A loop lysine, reached by all three CDRs of the starting nanobody, is the most distinctive residue of this site on a BNR/Asp-box repeat protein from Prevotellaceae. No binding measurements enter this account; every structure and effect is predicted.

Target sequence: MGQIVNFGREMIRINSEKNRIEYSTNGGNTWHSRYSGSNAGEFYSLCDYGNELLACTSKGVYYSKNGGISWHSRYTGSTAGDFKEITVQGNELLAQTSKGLYYSKNGGISWHRR

Starting nanobody: QVQLQESGGGLVQAGGSLRLSCAASGFTIDGNLAGWYRQAPGKEREFVAAIIFGDRTFYADSVKGRFTISRDNAKNTVYLQMNSLKPEDTAVYYCAAIDDSGPDSKEYWGQGTQVTVSS

Computed backbone of the complex, before any changes:
């Protein structure tokens, strides 16, 4: 929870008390606010997905193309319930959800029960 | 006004090829998620292929190795090259894209183009 991911030359984290995306350019010594909007609801976890960040949120799976400055929905369906954490596993994304383990073969666009 | 316009559908024999085009107007396709979906009669719309930021591509298992998604940013157009077509590929093919240049994402769909593969 509130994990830190590396993204480019920055570290990115969730500040769960403030529901805020933060970044550091000095190895985590100081942190600055990057995003405190409510568009995605509550942030639960982050996943480094190469050119994108993915987030599990209260409104579904969201992505950012710019290191967390802005966030857009990738998946908002309710079939899997709440997304808690996403990890990259080979050519798939694997999600821990309230309804069990789900996977995506298309970057989180659609999800299927494992 | 935003539009996605598909073209290139038609009737083709099994084993043949078609190239679908999806021309975008009113927003820039470069950097945005774009994809192809299809719907056969009596079935739910299903994912076919997508291209996301950074030009990473994804394919449904049923088309992998036979279909290729690409885009030409100068023409603001997304393509689906369909080779080794099978009767099971018969469907209306829809182009879809997400314009995420503003604070809110906007999802757009084309009207669809029919692909019919005869045995």
């Amino acid at each position: 929870m509130g994990q830190i991911v590396n993204f480019g030359r920055e570290m990115i984290r969730i500040n769960s008390e403030k529901n805020r995306i933060e970044y550091s350019t000095n190895g985590g010594n100081t942190w600055h606010s990057r995003y405190s909007g409510s568009n995605a609801g509550e942030f639960y976890s982050l996943c480094d997905y190469g050119n994108e960040l993915l987030a599990c949120t209260s409104k579904g799976v969201y992505y950012s193309k710019n290191g967390g400055i802005s966030w857009h929905s990738r998946y908002t369906g309710s079939t899997a319930g709440d997304f808690k954490e996403i990890t990259v596993q080979g050519n798939e994304l694997l999600a821990q959800t309230s309804k069990g383990l789900y996977y995506s073969k298309n970057g989180g666009i659609s999800w299927h029960r494992r | 006004q935003v539009q996605l316009q598909e073209s290139g559908g038609g009737l083709v024999q099994a084993g043949g090829s078609l190239r679908l085009s999806c021309a975008a107007s009113g927003f820039t396709i470069d950097g945005n998620l774009a994809g192809w979906y299809r719907q056969a009669p009596g079935k739910e719309r299903e994912f076919v292929a997508a291209i996301i930021f950074g030009d990473r591509t994804f394919y449904a298992d049923s088309v992998k190795g036979r279909f290729t998604i690409s885009r030409d940013n100068a023409k603001n157009t997304v393509y689906l090259q369909m080779n080794s077509l099978k009767p099971e590929d018969t469907a209306v093919y829809y182009c879809a894209a997400i314009d995420d240049s503003g604070p809110d994402s906007k999802e757009y769909w084309g009207q669809g183009t029919q692909v019919t593969v005869s045995s």

Numbering runs sequentially along each chain, without an antibody scheme. The lysine, target K65, hydrogen-bonds to the backbone of binder G31, lies against F53 and forms a salt bridge with D100. Elsewhere, binder L33 rests on target R74 and I109, and binder F58 covers target Y49, N106 and G107. Each mutant carries swaps in the binder and is compared with the template, the best design up to that point.

## Mutant 1: L33Q/I98V

Given L33Q/I98V, predicted binding rises. In CDR1, glutamine keeps leucine's contact with target I109 and hydrogen-bonds to R74, plausibly a better match for a charged neighbour. Position 98 in CDR3 grazes target Y63 with either side chain. The backbones of binder G102 and P103 gain hydrogen bonds to target H72 and N39, while binder R56 and S105 lose theirs to Y49 and H72. Both swaps enter the template, their contributions unseparated.

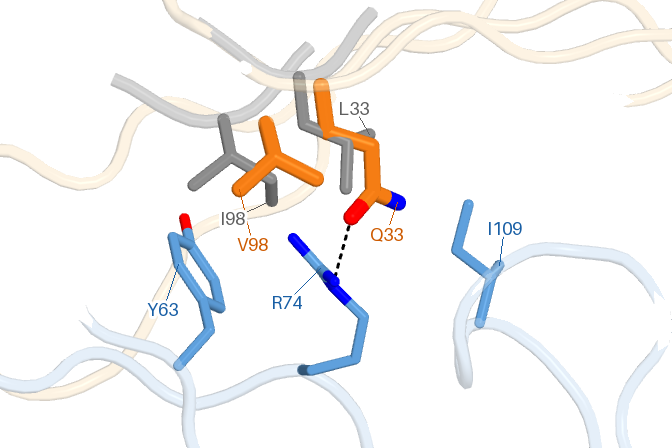
L33Q/I98V, with old side chains in gray, new ones in orange and target Y63, R74 and I109 in blue. In every panel, a dashed line is a polar contact in that particular model; a bond that most other predictions lack is treated as absent in the text.

## Mutant 2: Q33L

Carrying Q33L, the nanobody is predicted to bind less readily. Leucine still touches target I109 but cannot hydrogen-bond to R74, and binder P103 stops leaning on target N39. Since V98 remains, this reversal suggests that glutamine helps in its own right. Q33 stays.

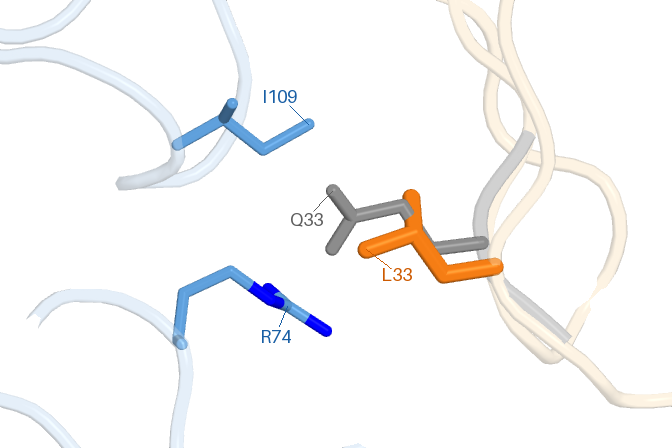
Q33L beside target R74 and I109.

## Mutant 3: G54T

After G54T, predicted affinity is much worse. G54 in CDR2 only brushes target N51, yet the mutant cannot be placed reliably on the target. A branched side chain may not fit here, or the loop may need glycine's backbone freedom.

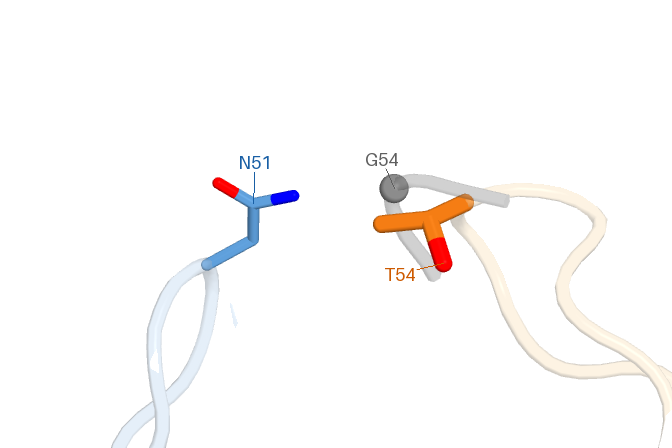
G54T near target N51.

## Mutant 4: F58P/V98A

With F58P/V98A in place, modelled binding is far weaker than for the template, and no dependable complex emerges. Proline removes the CDR2 ring that covered target Y49, N106 and G107 and may distort the backbone, while alanine shortens the side chain near target Y63. Either could be responsible.

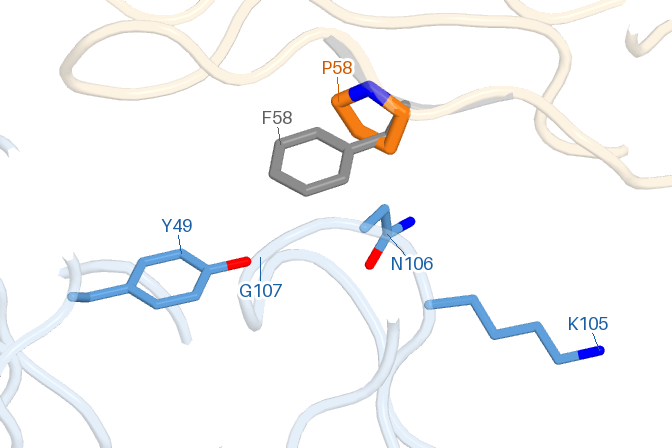
F58P laid onto the template's pose, with target Y49, K105, N106 and G107.

## Mutant 5: E107R

Given E107R, computed binding rises. The CDR3 glutamate has no stable partner on the target, whereas arginine hydrogen-bonds to the backbone of target S73 and R74 and to the S73 side chain. Its length and several donor groups probably suit the carbonyls of this strand. Although binder P103 loses its packing against target N39, R107 joins the template.

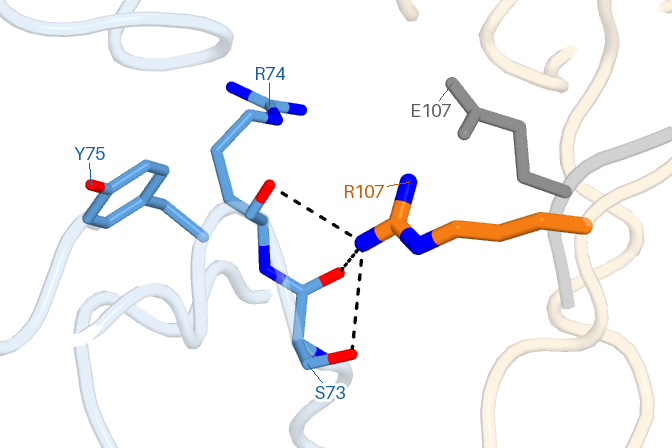
E107R alongside target S73, R74 and Y75.

## Mutant 6: I52V/G54L

Carrying I52V/G54L, the nanobody is expected to bind far less readily. In the template, I52 of CDR2 lightly touches target Y49, E52, R74 and I109; the mutant has no credible placement. The result echoes G54T and fits a need for glycine, although this pair alone cannot assign the loss.

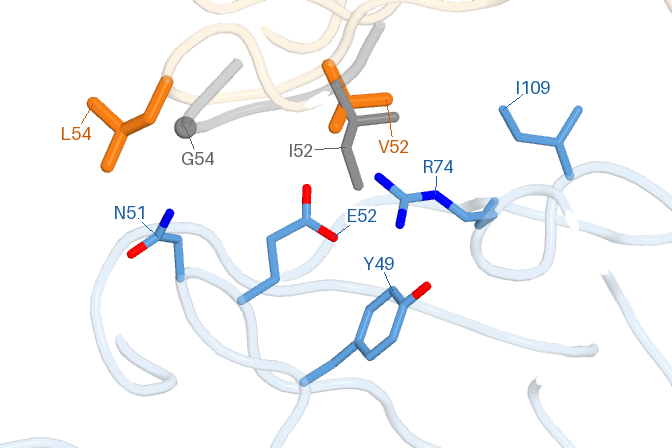
I52V/G54L among target Y49, N51, E52, R74 and I109.

## Mutant 7: Q33N/R107E

After Q33N/R107E, predicted affinity worsens sharply, and the binding geometry becomes uncertain. Glutamate lacks the donors that bonded to target S73 and R74, but mutant 1 had a defined pose with E107. That implicates asparagine too: one methylene shorter than glutamine, it may fail to span target R74 and I109.

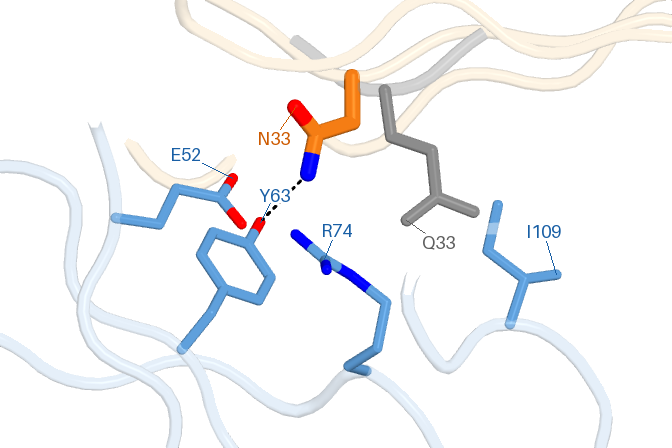
Q33N with target E52, Y63, R74 and I109.

## Mutant 8: A50G/D100Y

With A50G/D100Y in place, computed binding is far weaker than for the template, with no trustworthy pose. Besides pairing with target K65, D100 in CDR3 hydrogen-bonds to Y63, makes a backbone hydrogen bond with H72 and lies against both rings. Tyrosine removes the charge and adds bulk, a likely cost, though A50G in CDR2 also removes a methyl group near target I109.

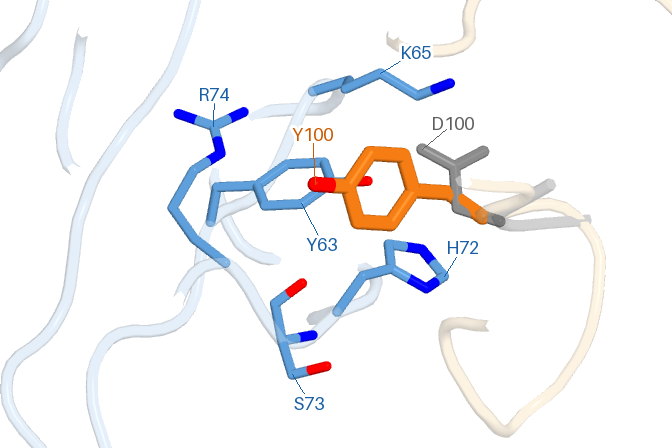
D100Y laid onto the template's pose, with target Y63, K65 and H72.

## Mutant 9: D100S/R107E

Given D100S/R107E, predicted binding drops steeply, and the nanobody finds no clear position. Serine cannot form the salt bridge to target K65, nor can glutamate replace arginine's bonds to S73 and R74. Only S100 distinguishes this sequence from mutant 1, suggesting that a small polar group is insufficient there.

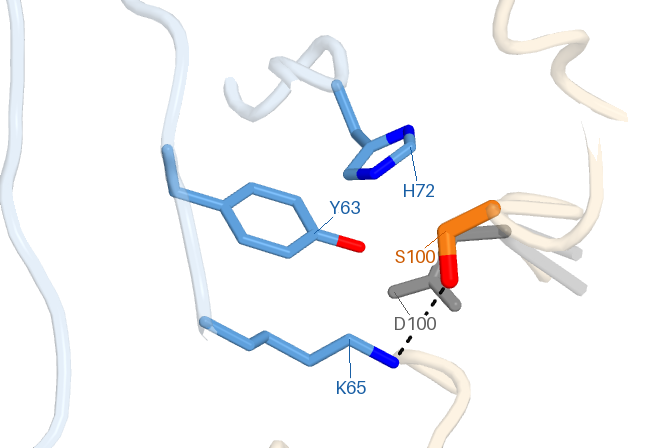
D100S facing target Y63, K65 and H72.

## Mutant 10: I52V

Carrying I52V alone, the nanobody is predicted to bind far less readily. Valine keeps the light contacts with target E52, R74 and I109 but no longer reaches Y49. Binder R56 regains its hydrogen bond to Y49, while R107 loses its bond to the target S73 backbone. These modest shifts hardly explain so large a loss; isoleucine may fill space that steadies the loops.

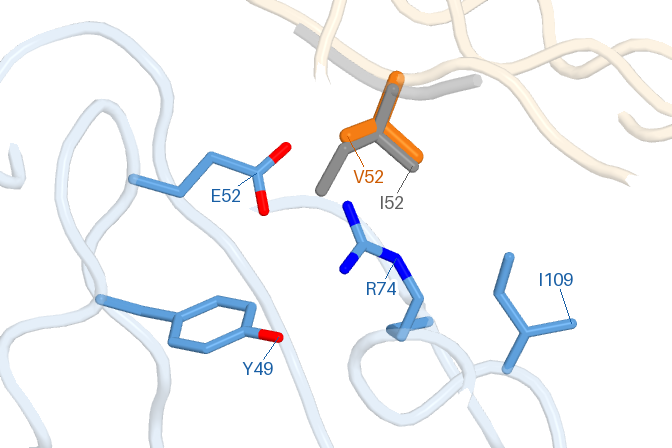
I52V amid target Y49, E52, R74 and I109.

## Mutant 11: D30S/A34M

After D30S/A34M, predicted affinity improves. Neither CDR1 position has a lasting contact with the target before or after, so the contacts offer no explanation. An indirect effect on loop shape or charge is possible, but neither swap can be credited separately. Both pass into the template.

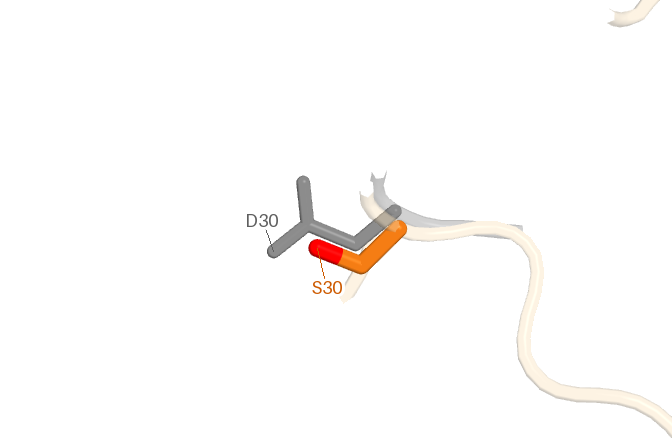
D30S, with no target residue close enough to be drawn.

## Mutant 12: V98A

With V98A in place, modelled binding is far weaker than for the template. The glancing contact with target Y63 disappears, as does the hydrogen bond from binder R107 to the target S73 side chain. Valine's branched bulk may brace CDR3 in a way that alanine cannot.

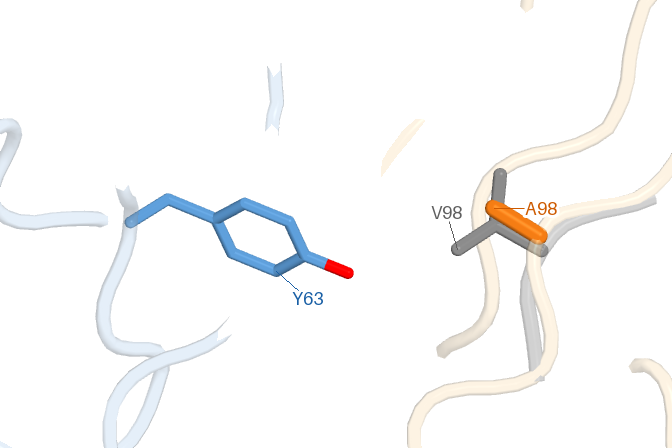
V98A near target Y63.

## Mutant 13: I52L/D100T

Given I52L/D100T, computed binding falls heavily, leaving no convincing complex. Leucine moves the branch point of the side chain near target Y49 and I109, and threonine offers no charge to K65. Both positions have already appeared sensitive, so either swap could account for the fall.

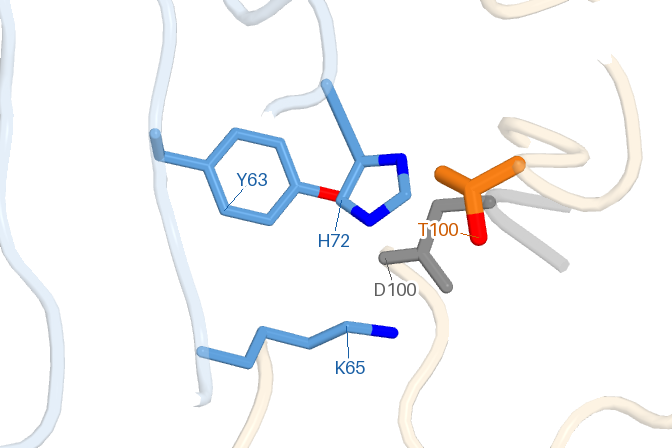
D100T beside target Y63, K65 and H72.

## Mutant 14: D100H

Carrying D100H, the nanobody is expected to bind far less readily, and its placement is unresolved. This single swap isolates position 100. Histidine is larger than aspartate and lacks its negative charge, so it presumably cannot satisfy target K65 and Y63 together.

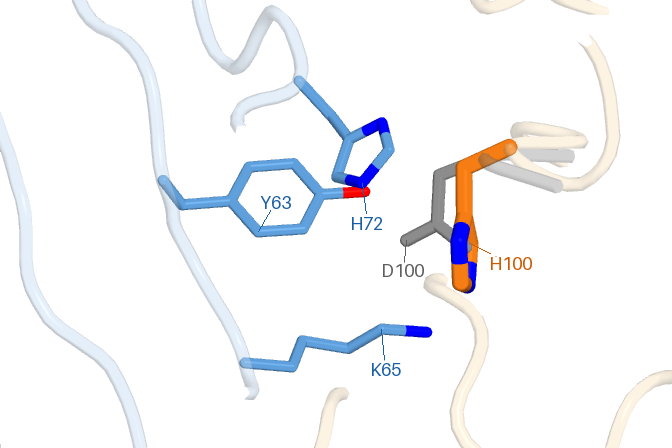
D100H laid onto the template's pose, with target Y63, K65 and H72.

## Mutant 15: G102K

After G102K, predicted affinity worsens. This CDR3 position keeps its backbone hydrogen bond to target H72, and binder R56 and P103 recover a hydrogen bond to Y49 and packing against N39, respectively. However, binder S105 loses its bond to the target S73 backbone, and R107 its bond to the S73 side chain. Lysine may shift the loop along this strand.

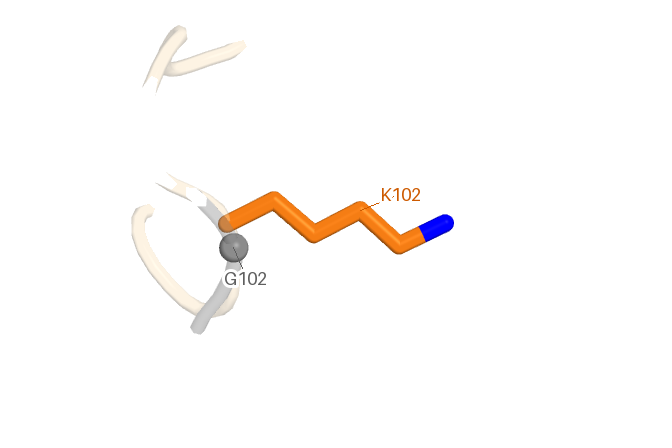
G102K, with no target residue near enough to be shown.

## Mutant 16: R56M/F58Y

With R56M/F58Y in place, computed binding is far weaker than for the template, and no reliable arrangement is found. Both original CDR2 residues rest on target Y49. Methionine removes a charge and hydrogen-bond donors, while tyrosine's hydroxyl might crowd target N106 and G107. Their effects cannot be separated, and neither is kept.

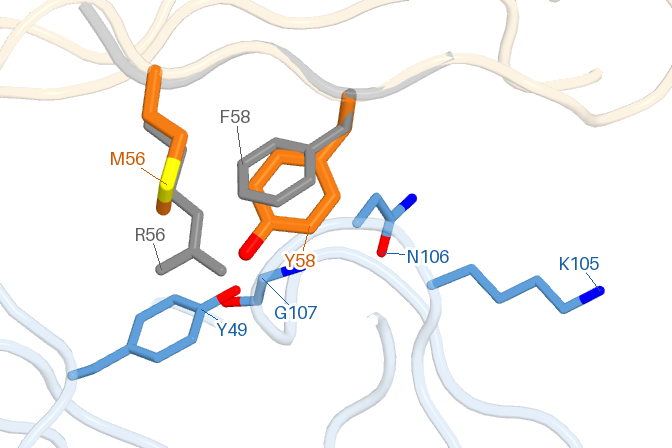
R56M/F58Y laid onto the template's pose, with target Y49, K105, N106 and G107.

## The resulting design

The best design is mutant 11, which carries D30S/L33Q/A34M/I98V/E107R. It is predicted to bind far better than the starting nanobody, with moderate confidence in the modelled interface.

Final sequence: QVQLQESGGGLVQAGGSLRLSCAASGFTISGNQMGWYRQAPGKEREFVAAIIFGDRTFYADSVKGRFTISRDNAKNTVYLQMNSLKPEDTAVYYCAAVDDSGPDSKRYWGQGTQVTVSS

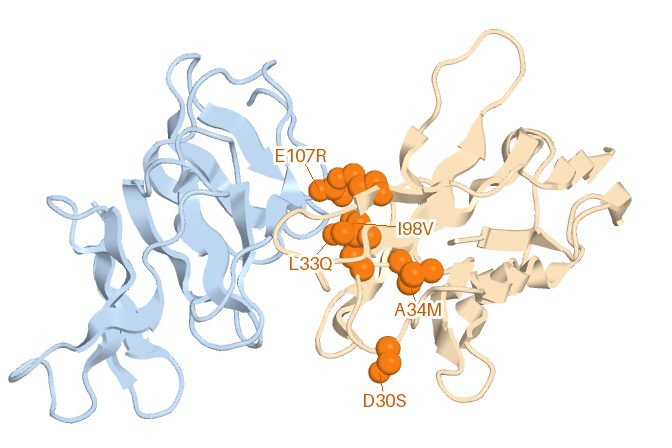
The final complex, with the target in pale blue, the binder in pale orange and side chains that differ from the start as orange spheres.

The predictions favor a binder that meets target Y63, K65 and the H72–R74 strand with well-matched polar groups: aspartate at 100 for K65 and Y63, glutamine at 33 for R74, and arginine at 107 for S73 and the strand backbone. They also favor isoleucine at 52, valine over alanine at 98, and glycine at 54 and 102, probably for fit and loop shape. S30 and M34 are supported only as a pair.

Binder R56 and F58 cover target Y49 and appear worth keeping, though neither is varied alone. Binder G31, F47, F53 and D61, the last paired with target K105, also contribute contacts but remain untested. The predictions disfavor removing the charge at 100, trimming the side chains at 52 or 98, and adding bulk at 54 or 102, even where the original residue makes little direct contact with the target.